The target is a DUF124 domain-containing protein from the bacterium Reyranella sp., and the sequence shown may be only one domain of it. The binder is a nanobody, a single antibody domain that usually grips its target through three loops, CDR1, CDR2 and CDR3. Every structure and every outcome described here is a computer prediction; none has been measured in an assay.

Target sequence: MQYLGALRGEGTLVGSDGQSFGHVDYDIDGFVSHTKEVVGSGELQMPPEALDLAFGRTDLVLQTEGGLSLALRFSGKRLANGSGAAHVDITAGLPPRQKWRRR

Starting nanobody sequence: QVQLQESGGGLVQAGGSLRLSCAASGTISSFVYMGWYRQAPGKEREFVATIYRDGSTLYADSVKGRFTISRDNAKNTVYLQMNSLKPEDTAVYYCAVLYYDPSSPNPFTEYWGQGTQVTVSS

Predicted structure:
């Protein structure tokens, strides 16, 4: 895979039903896969209680302040002890490879 | 396919008001959220305001207290009331919606309007 760079910033995590889970900070790394598709994964930071409500849903989207709508799924286990951090994989909405900025 | 048409832009003096409208061709009760972004020449597009299907709203810090987002589900229309306008509010304003269709392999779909110019003179 070839590294494209990172998308970092602030946004809102939202369910397909239009439920807002509130503010998140995100840090998503982008890559070009061997099939020439843009893929991304990274971390969200959000209030732990909001994360508890959202974790395990498969119908989530991150609305970024820049206007991206990133469909995502949590990857791995819920981090322990009231953490607001979660790992995610982006399933749709990433910019095309030409639009990425290097770190 | 959803089509969005913004209207209500124009030239206004600083301190004045404008009301933007975004009419959607589809039913907005199915949208996850609808909102407004803006882009000034030479700048990146930035968030302005969003209304979520659950009725909650979110505003950029730069517009809080001056701008109000609302919707009329019967008219499939979202509004942005802009008061106390400043020259730095000058931009092209875009309406955007996120639609969800669980029967689609890519269930989230984003639609954007063509934009409406707002110019605030000093």
């Amino acid at each position: 895979m070839q590294y494209l760079g990172a998308l970092r910033g602030e946004g809102t995590l939202v369910g397909s039903d239009g439920q807002s889970f509130g503010h998140v900070d995100y840090d998503i790394d982008g890559f070009v896969s061997h099939t020439k598709e843009v893929v991304g994964s990274g971390e969200l930071q959000m209030p732990p209680e909001a994360l508890d409500l959202a974790f395990g849903r498969t119908d989530l989207v991150l609305q970024t302040e820049g206007g991206l709508s990133l469909a995502l799924r949590f990857s791995g286990k819920r981090l322990a002890n009231g953490s607001g951090a979660a790992h995610v994989d982006i399933t749709a909405g990433l910019p095309p490879r030409q639009k990425w900025r290097r770190r | 396919q959803v089509q969005l048409q913004e209207s209500g832009g124009g030239l206004v003096q600083a301190g004045g008001s404008l009301r933007l409208s975004c009419a959607a061709s589809g039913t907005i009760s199915s949208f996850v959220y609808m909102g407004w972004y803006r882009q000034a020449p030479g700048k990146e597009r930035e968030f302005v305001a969003t209304i979520y299907r659950d009725g909650s709203t979110l505003y950029a810090d730069s517009v809080k207290g001056r701008f109000t987002i609302s919707r009329d589900n019967a008219k499939n229309t979202v509004y942005l009331q802009m008061n106390s306008l400043k020259p730095e509010d000058t931009a092209v304003y875009y309406c955007a919606v996120l639609y969800y269709d669980p029967s689609s392999p890519n269930p989230f779909t984003e639609y954007w309007g063509q934009g409406t110019q707002v110019t605030v003179s000093s």

Residues are numbered sequentially along each chain as shown, not by an antibody numbering scheme.

The site on the target is built mostly from strands, with residues 10 to 15, 60 to 71 and Ala92 contributing, and is edged by a loop at residues 16 to 20. It mixes small and polar residues (Gly11, Thr12, Gln63, Ser69) with greasy ones (Val14, Leu60, Val61, Ala71) and acidic ones (Glu10, Asp17, Asp59, Glu65). In the starting model, the nanobody's Tyr33 and Tyr52 lie over target Val14 and Gln63, Arg53 and Asp54 hold the 16 to 20 loop, and Phe108 sits among target Ser16, Asp59, Leu60, Val61 and Ala71.

The first variant carries two substitutions in the nanobody, Tyr33 to Phe in CDR1 and Leu58 to Arg in CDR2. It comes out ahead in the prediction and becomes the incumbent. Tyr33 had hydrogen-bonded to target Ser69 and touched Val14 and Gln63; Phe33 keeps only Gln63. Leu58 had made little contact, whereas Arg58 rests on target Gly11, hydrogen-bonds to Thr12 and forms a salt bridge with Glu65. That pairing of opposite charges may explain the gain, though the two changes are not separated.

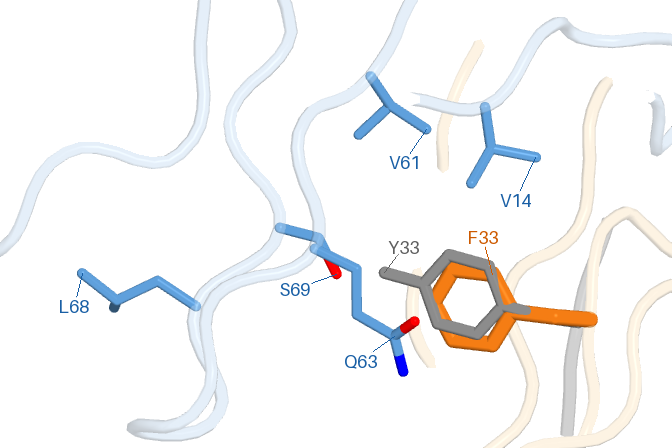
Close-up of Tyr33 to Phe, old side chain gray and new one orange, with target Val14, Val61, Gln63, Leu68 and Ser69 in blue. The close-ups each come from a single predicted structure, whose polar contacts are dashed; a bond that most other predictions lack is treated as absent in the text.

Next comes a single substitution at the same CDR1 position, Phe33 to Leu. This variant is expected to be a much weaker binder, so the incumbent stays. The contacts don't show why: Leu33 still rests on target Gln63, and Arg58 even gains a contact with Thr12. What has gone is the aromatic ring, which may matter here.

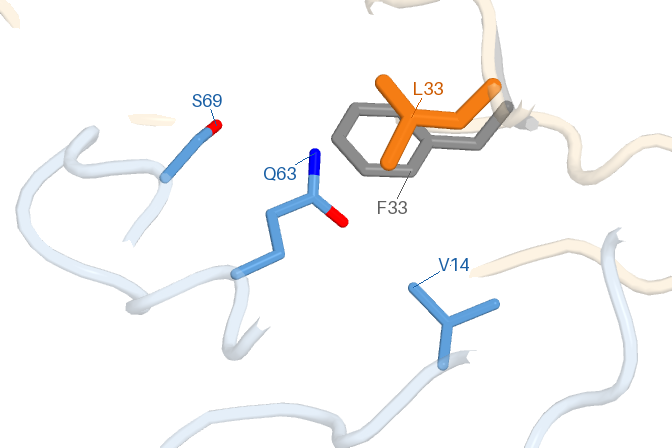
Close-up of Phe33 to Leu, with target Val14, Gln63 and Ser69.

Another variant pairs Phe33 to Val with Tyr52 to Thr, in CDR2. The modelled interaction gets far weaker, and the incumbent is kept. In the incumbent, Tyr52 hydrogen-bonds to target Thr12 and Gln63 and lies against Thr12, Val14 and Ser20; Thr52 has only a marginal contact with Gln63. Val33 moves to Ser69, and the whole nanobody shifts, with Tyr37 losing its hold on Gln63 and Gly67. The smaller side chains probably leave the site poorly filled, but the pair can't be split.

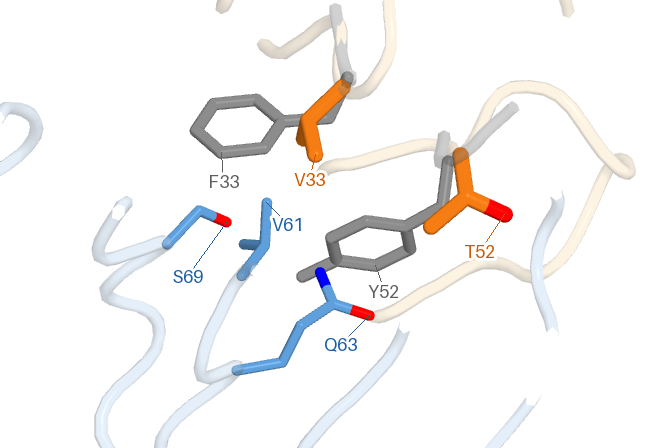
Close-up of Tyr52 to Thr and Phe33 to Val, the old binder laid onto the new pose, with target Val61, Gln63 and Ser69.

Phe33 to Tyr, which restores the original CDR1 residue, is then combined with Tyr99 to Glu in CDR3. The variant underperforms the incumbent in silico by a wide margin and is dropped. Tyr33 does regain its hydrogen bond to target Ser69, while residue 99 has no steady target contact before or after. Elsewhere, Phe47 loses a backbone hydrogen bond with Glu65 and Leu98 loses Val61. Which substitution is responsible remains open.

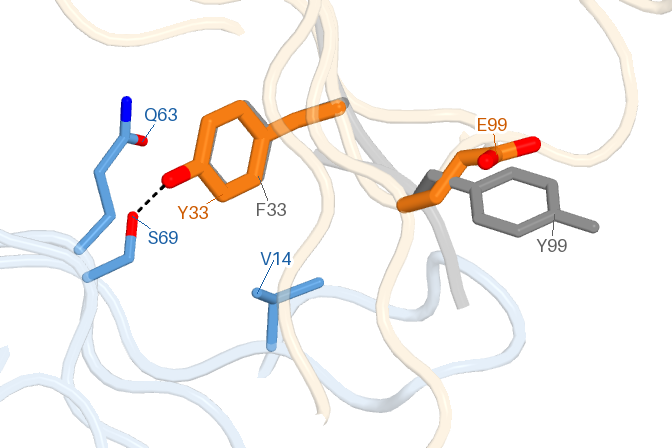
Close-up of Phe33 to Tyr and Tyr99 to Glu, with target Val14, Gln63 and Ser69.

Val32 to Gln in CDR1 and Phe108 to Ser in CDR3 are made together. By the model, this variant is far less likely to bind, and the incumbent stands. Val32 had rested on target Val14 and Ser16, and Phe108 on Ser16, Asp59, Leu60, Val61 and Ala71. No trustworthy arrangement emerges for the variant, so its new contacts can't be read. Trading a large greasy ring for a small polar group is a likely part of the loss.

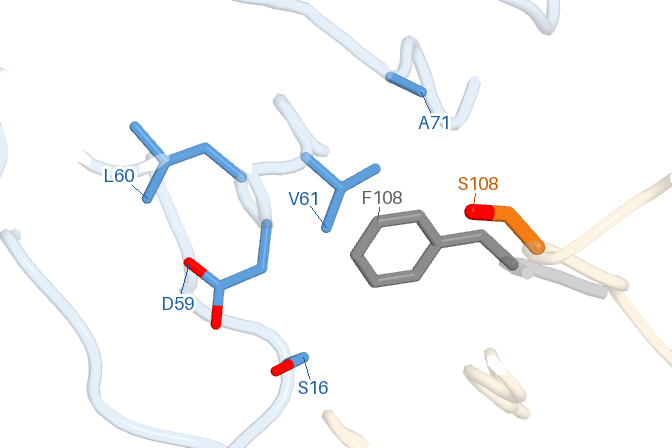
Close-up of Phe108 to Ser, the variant laid onto the earlier design's pose, with target Ser16, Asp59, Leu60, Val61 and Ala71.

Two neighbours in CDR2 change next: Arg53 to Ser and Asp54 to Leu. The prediction puts the variant far behind the incumbent, which is retained. Arg53 had used its side chain to hydrogen-bond to the backbone of target Ser16 and Asp17. Asp54 had bonded to the backbone of Ser20 through its side chain and to Gly18 through its own backbone. The model gives no reliable placement for the replacements. Leucine cannot make a side-chain hydrogen bond, which may be part of the problem.

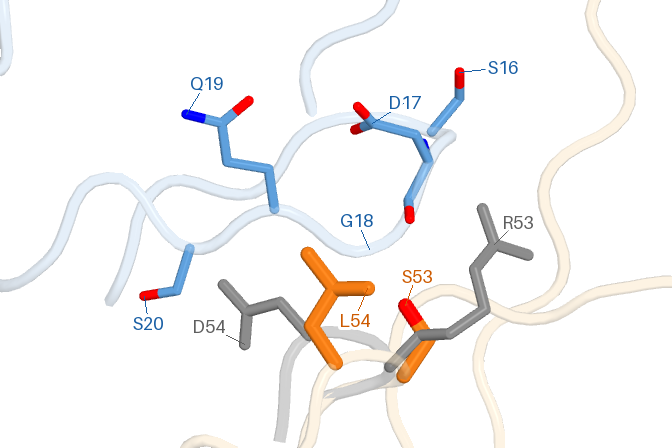
Close-up of Asp54 to Leu and Arg53 to Ser, the variant laid onto the earlier design's pose, with target Ser16, Asp17, Gly18, Gln19 and Ser20.

The following variant has one substitution, Tyr52 to Asn. It is expected to be a much weaker binder, and the incumbent is unchanged. Asn52 keeps the hydrogen bond to target Gln63 but gives up Thr12, Val14 and Ser20, and the nanobody shifts on the site. Since this change stands alone, the loss belongs to it: one polar contact apparently does not replace the broad tyrosine ring.

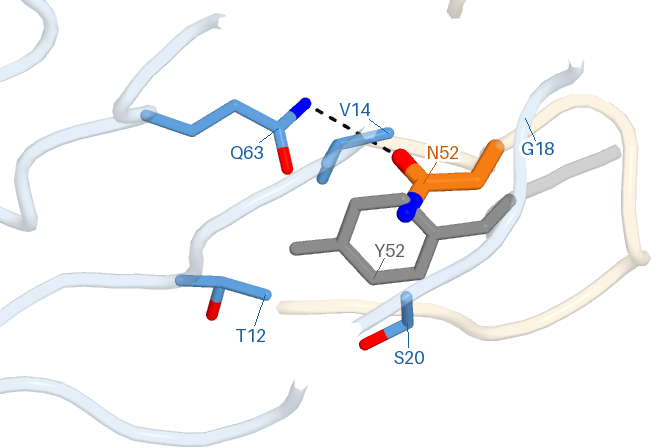
Close-up of Tyr52 to Asn, with target Thr12, Val14, Gly18, Ser20 and Gln63.

In CDR3, Leu98 to Asn is joined by Tyr100 to His. This variant outperforms the incumbent in silico and takes its place. Leu98 had rested on target Val61; Asn98 instead hydrogen-bonds to Ser69. His100 stays against Ser16, as Tyr100 did. Phe33 also regains Val14, and Asn106 now touches Ala92. The new polar match at Ser69 is a plausible cause, though the histidine may contribute.

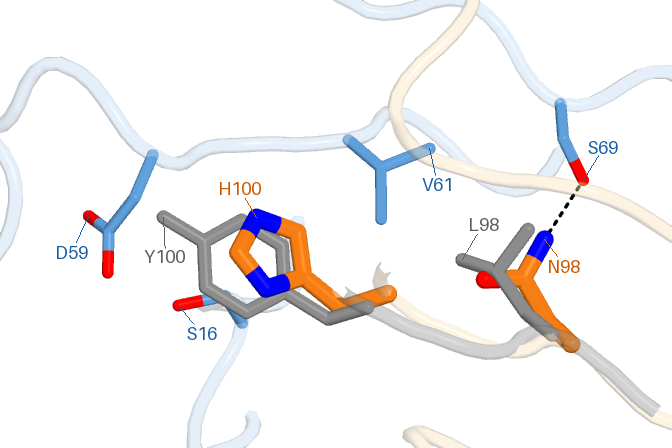
Close-up of Leu98 to Asn and Tyr100 to His, with target Ser16, Asp59, Val61 and Ser69.

His100 to Gln and Phe108 to Leu follow, both in CDR3. The modelled interaction becomes far weaker, so the incumbent remains. His100 had touched target Ser16, and Phe108 had covered the patch from Asp59 to Val61 along with Ser16 and Ala71. The variant has no dependable modelled pose. Leucine is greasy but not aromatic, so greasiness alone may not be enough at 108, with the caveat that His100 changed too.

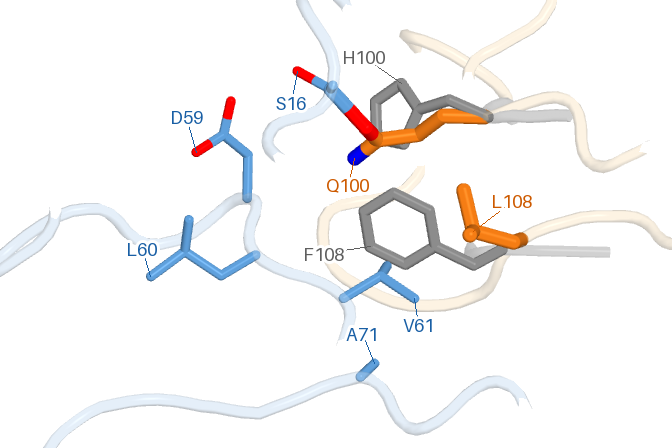
Close-up of Phe108 to Leu and His100 to Gln, with target Ser16, Asp59, Leu60, Val61 and Ala71.

One variant combines Arg58 to Gln in CDR2 with Pro107 to Tyr in CDR3. It falls far behind in the prediction and is not carried forward. Arg58 had bonded to target Thr12, His23 and the backbone of Gly11, besides its salt bridge with Glu65; Gln58 only touches Thr12. Tyr107 gains much, reaching Ser16, Asp59, Val61 and Ala71, yet Val32 loses Val14 and Ser16. Loss of the positive charge probably hurts, but Tyr107 may also disturb the fit.

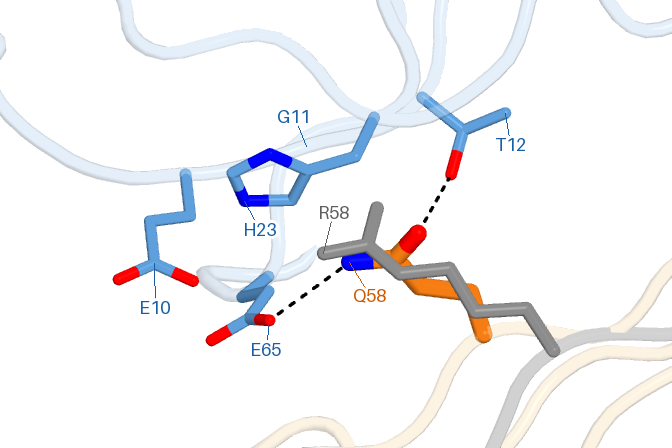
Close-up of Arg58 to Gln, with target Glu10, Gly11, Thr12, His23 and Glu65.

Tyr52 to Val is tried with Asp54 to Asn. The model rates this variant much less likely to bind, and the incumbent holds. Tyr52's contacts with target Thr12, Val14, Ser20 and Gln63 are at stake, as are Asp54's with Gly18, Gln19 and Ser20. The predicted pose is too uncertain to show what replaces them. Valine has neither the ring nor the hydroxyl of tyrosine, a likely handicap.

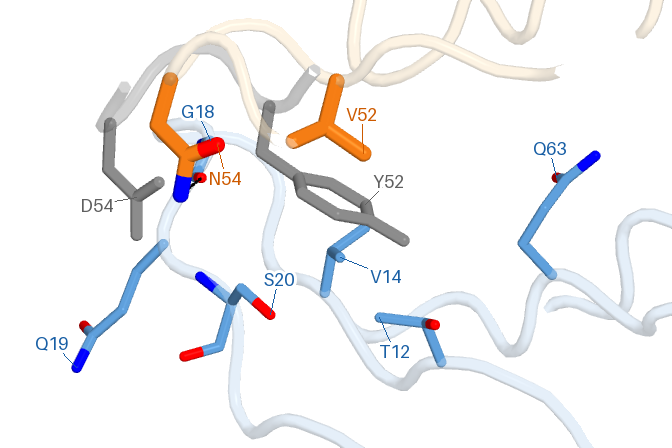
Close-up of Tyr52 to Val and Asp54 to Asn, with target Thr12, Val14, Gly18, Gln19, Ser20 and Gln63.

Tyr52 to Ser comes with Asn98 to Asp. This variant, too, is expected to be a far weaker binder than the incumbent, which stays. Serine keeps a hydroxyl but loses the ring that covers target Thr12, Val14 and Ser20, while Asp98 puts a negative charge where Asn98 had bonded to Ser69. With no reliable pose, the two effects can't be weighed.

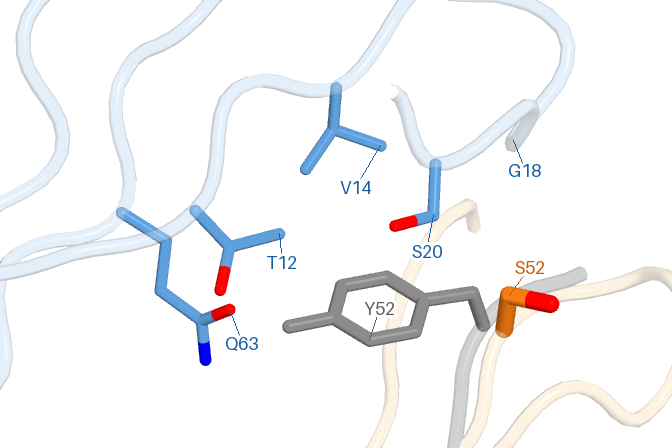
Close-up of Tyr52 to Ser, the variant laid onto the earlier design's pose, with target Thr12, Val14, Gly18, Ser20 and Gln63.

Val32 to Arg and Asp54 to Ile alter CDR1 and CDR2 at once. The variant underperforms heavily in silico, leaving the incumbent in place. Val32 had rested on target Val14 and Ser16, and Asp54 had held the backbone of Ser20. Isoleucine cannot supply that side-chain hydrogen bond, and arginine brings charge beside greasy Val14; either could matter, and the model settles on no clear pose.

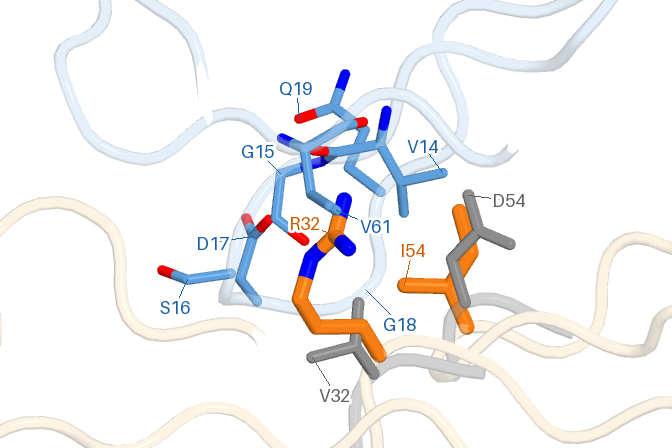
Close-up of Asp54 to Ile and Val32 to Arg, the variant laid onto the earlier design's pose, with target Val14, Gly15, Ser16, Asp17, Gly18, Gln19 and Val61.

Tyr52 to Arg is paired with Asn106 to Met in CDR3. The modelled interaction gets much weaker, and the incumbent is kept. Tyr52's contacts are as before, and Asn106 had touched target Ala92. No confident arrangement is predicted. Arginine is large but charged and not aromatic, which may suit Val14 poorly.

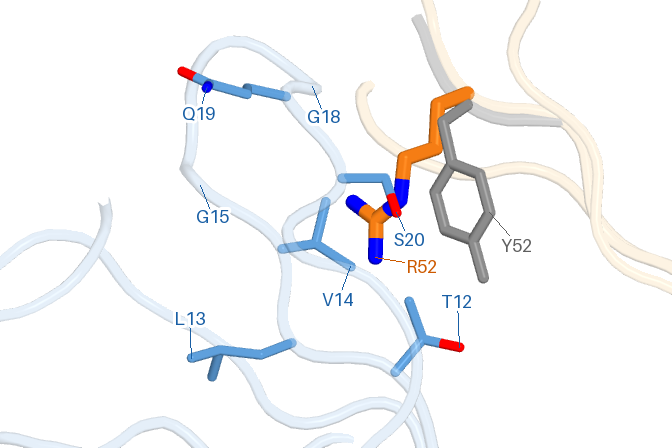
Close-up of Tyr52 to Arg, the variant laid onto the earlier design's pose, with target Thr12, Leu13, Val14, Gly15, Gly18, Gln19 and Ser20.

The same Tyr52 to Arg then appears with Ser56 to Thr, also in CDR2. Again the variant lands far behind in the prediction and is set aside. Ser56 had only grazed target Ser20, so the arginine is the likelier cause, though the uncertain pose offers no proof.

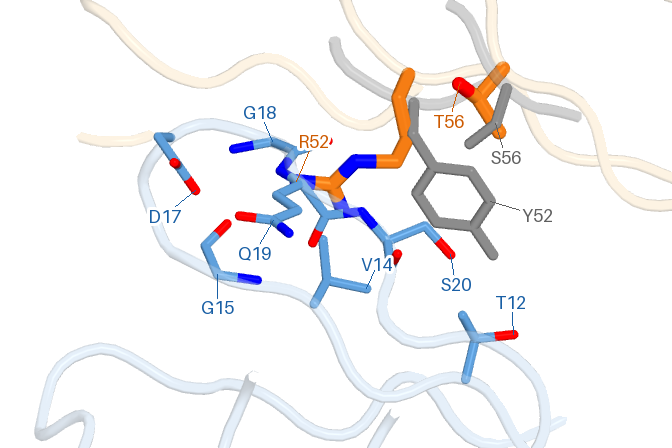
Close-up of Tyr52 to Arg and Ser56 to Thr, the variant laid onto the earlier design's pose, with target Thr12, Val14, Gly15, Asp17, Gly18, Gln19 and Ser20.

Asn106 to Gln is a single, modest substitution in CDR3. Even so, the variant is expected to bind far more weakly, and the incumbent survives. Gln106 makes only slight contact with target Thr91 and Ala92. Farther off, Asp54 loses its backbone bond with Gly18, and Arg58 its bond to the backbone of Gly11. The longer side chain may fit less well, but the contacts don't fully explain so large a drop.

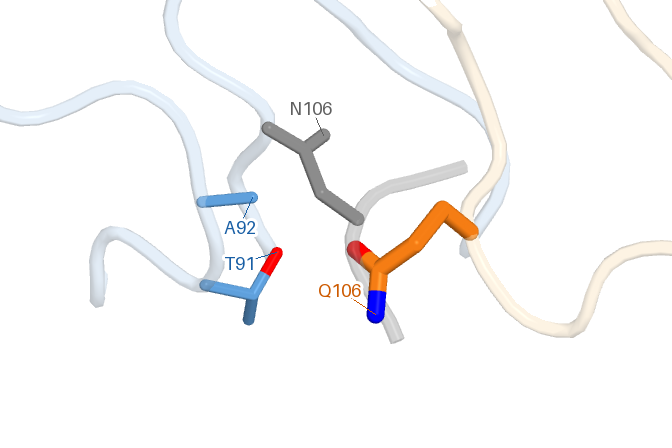
Close-up of Asn106 to Gln, the old binder laid onto the new pose, with target Thr91 and Ala92.

Another lone CDR3 substitution is Glu110 to Thr. This variant comes out ahead and becomes the incumbent. Thr110 keeps the hydrogen bond to target Ser69 that Glu110 had made, while Phe33 loses Val14 and Thr50 loses some contact with Gln63. The contact list therefore doesn't account for the gain; perhaps an uncharged partner simply suits uncharged Ser69 better.

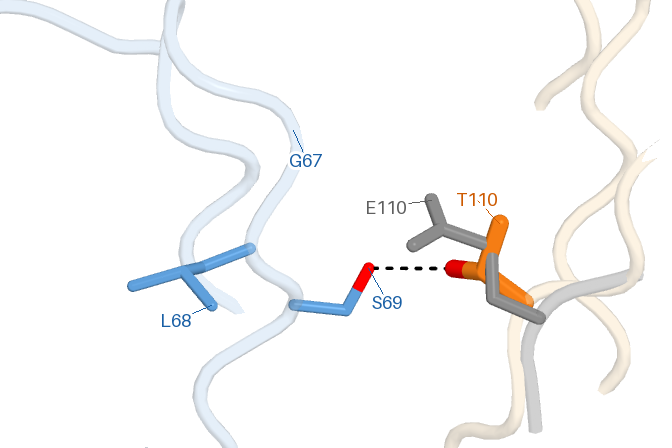
Close-up of Glu110 to Thr, with target Gly67, Leu68 and Ser69.

Arg58 to Trp is combined with Asn106 to Lys. The variant is much less likely to bind, by the model, and the incumbent is not replaced. Arg58 had its salt bridge with target Glu65 and bonds to Thr12, His23 and the backbone of Gly11; Asn106 had touched Ala92. Tryptophan is bulky but carries no positive charge to answer Glu65, a probable weakness, although the pose is unclear and Lys106 may share the blame.

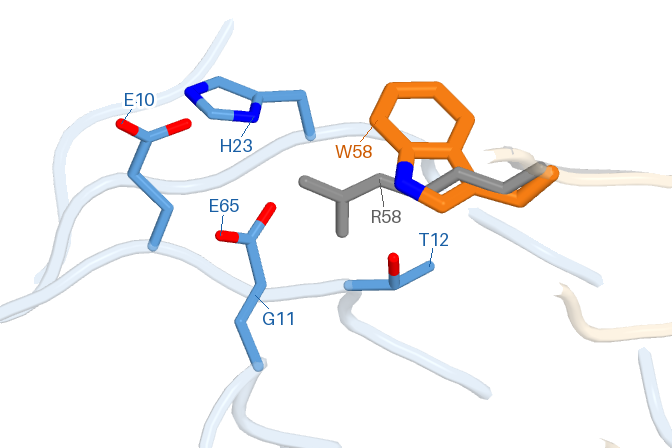
Close-up of Arg58 to Trp, the variant laid onto the earlier design's pose, with target Glu10, Gly11, Thr12, His23 and Glu65.

The best design overall is thus the Glu110 to Thr variant, which differs from the start by Tyr33 to Phe, Leu58 to Arg, Leu98 to Asn, Tyr100 to His and Glu110 to Thr. It is predicted to be a far stronger binder than the starting nanobody, with a confident modelled interface.

Final nanobody sequence: QVQLQESGGGLVQAGGSLRLSCAASGTISSFVFMGWYRQAPGKEREFVATIYRDGSTRYADSVKGRFTISRDNAKNTVYLQMNSLKPEDTAVYYCAVNYHDPSSPNPFTTYWGQGTQVTVSS

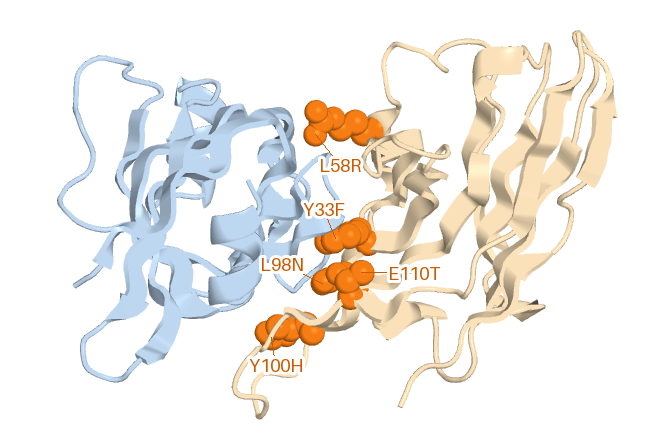
The whole final complex, target pale blue and binder pale orange, with the side chains that differ from the start as orange spheres.

What this target wants, as far as the predictions go, is a few well-matched anchors. Position 52 favors tyrosine, whose ring covers target Thr12, Val14 and Ser20 while it bonds to Thr12 and Gln63; asparagine fails there on its own, and threonine, valine, serine and arginine all fare badly in pairs. Position 58 favors arginine, to answer Glu65; glutamine and tryptophan do poorly, each alongside another change. Position 33 favors phenylalanine over leucine, while the evidence on valine and tyrosine is entangled with other changes.

Position 108 appears to need a large aromatic side chain for the greasy patch around Leu60, Val61 and Ala71, and position 54 an aspartate for the backbone of the 16 to 20 loop, though both were tested only in combinations. The same doubt covers Val32, whose polar and charged replacements did badly. Near Ser69, the predictions favor small, uncharged polar residues, Asn98 and Thr110. Asn106 is best left alone, since even glutamine costs a great deal. The things to avoid are shrinking the aromatic anchors, giving up the positive charge facing Glu65, and assuming that one regained hydrogen bond, or a handful of new contacts, will make up for a disturbed fit.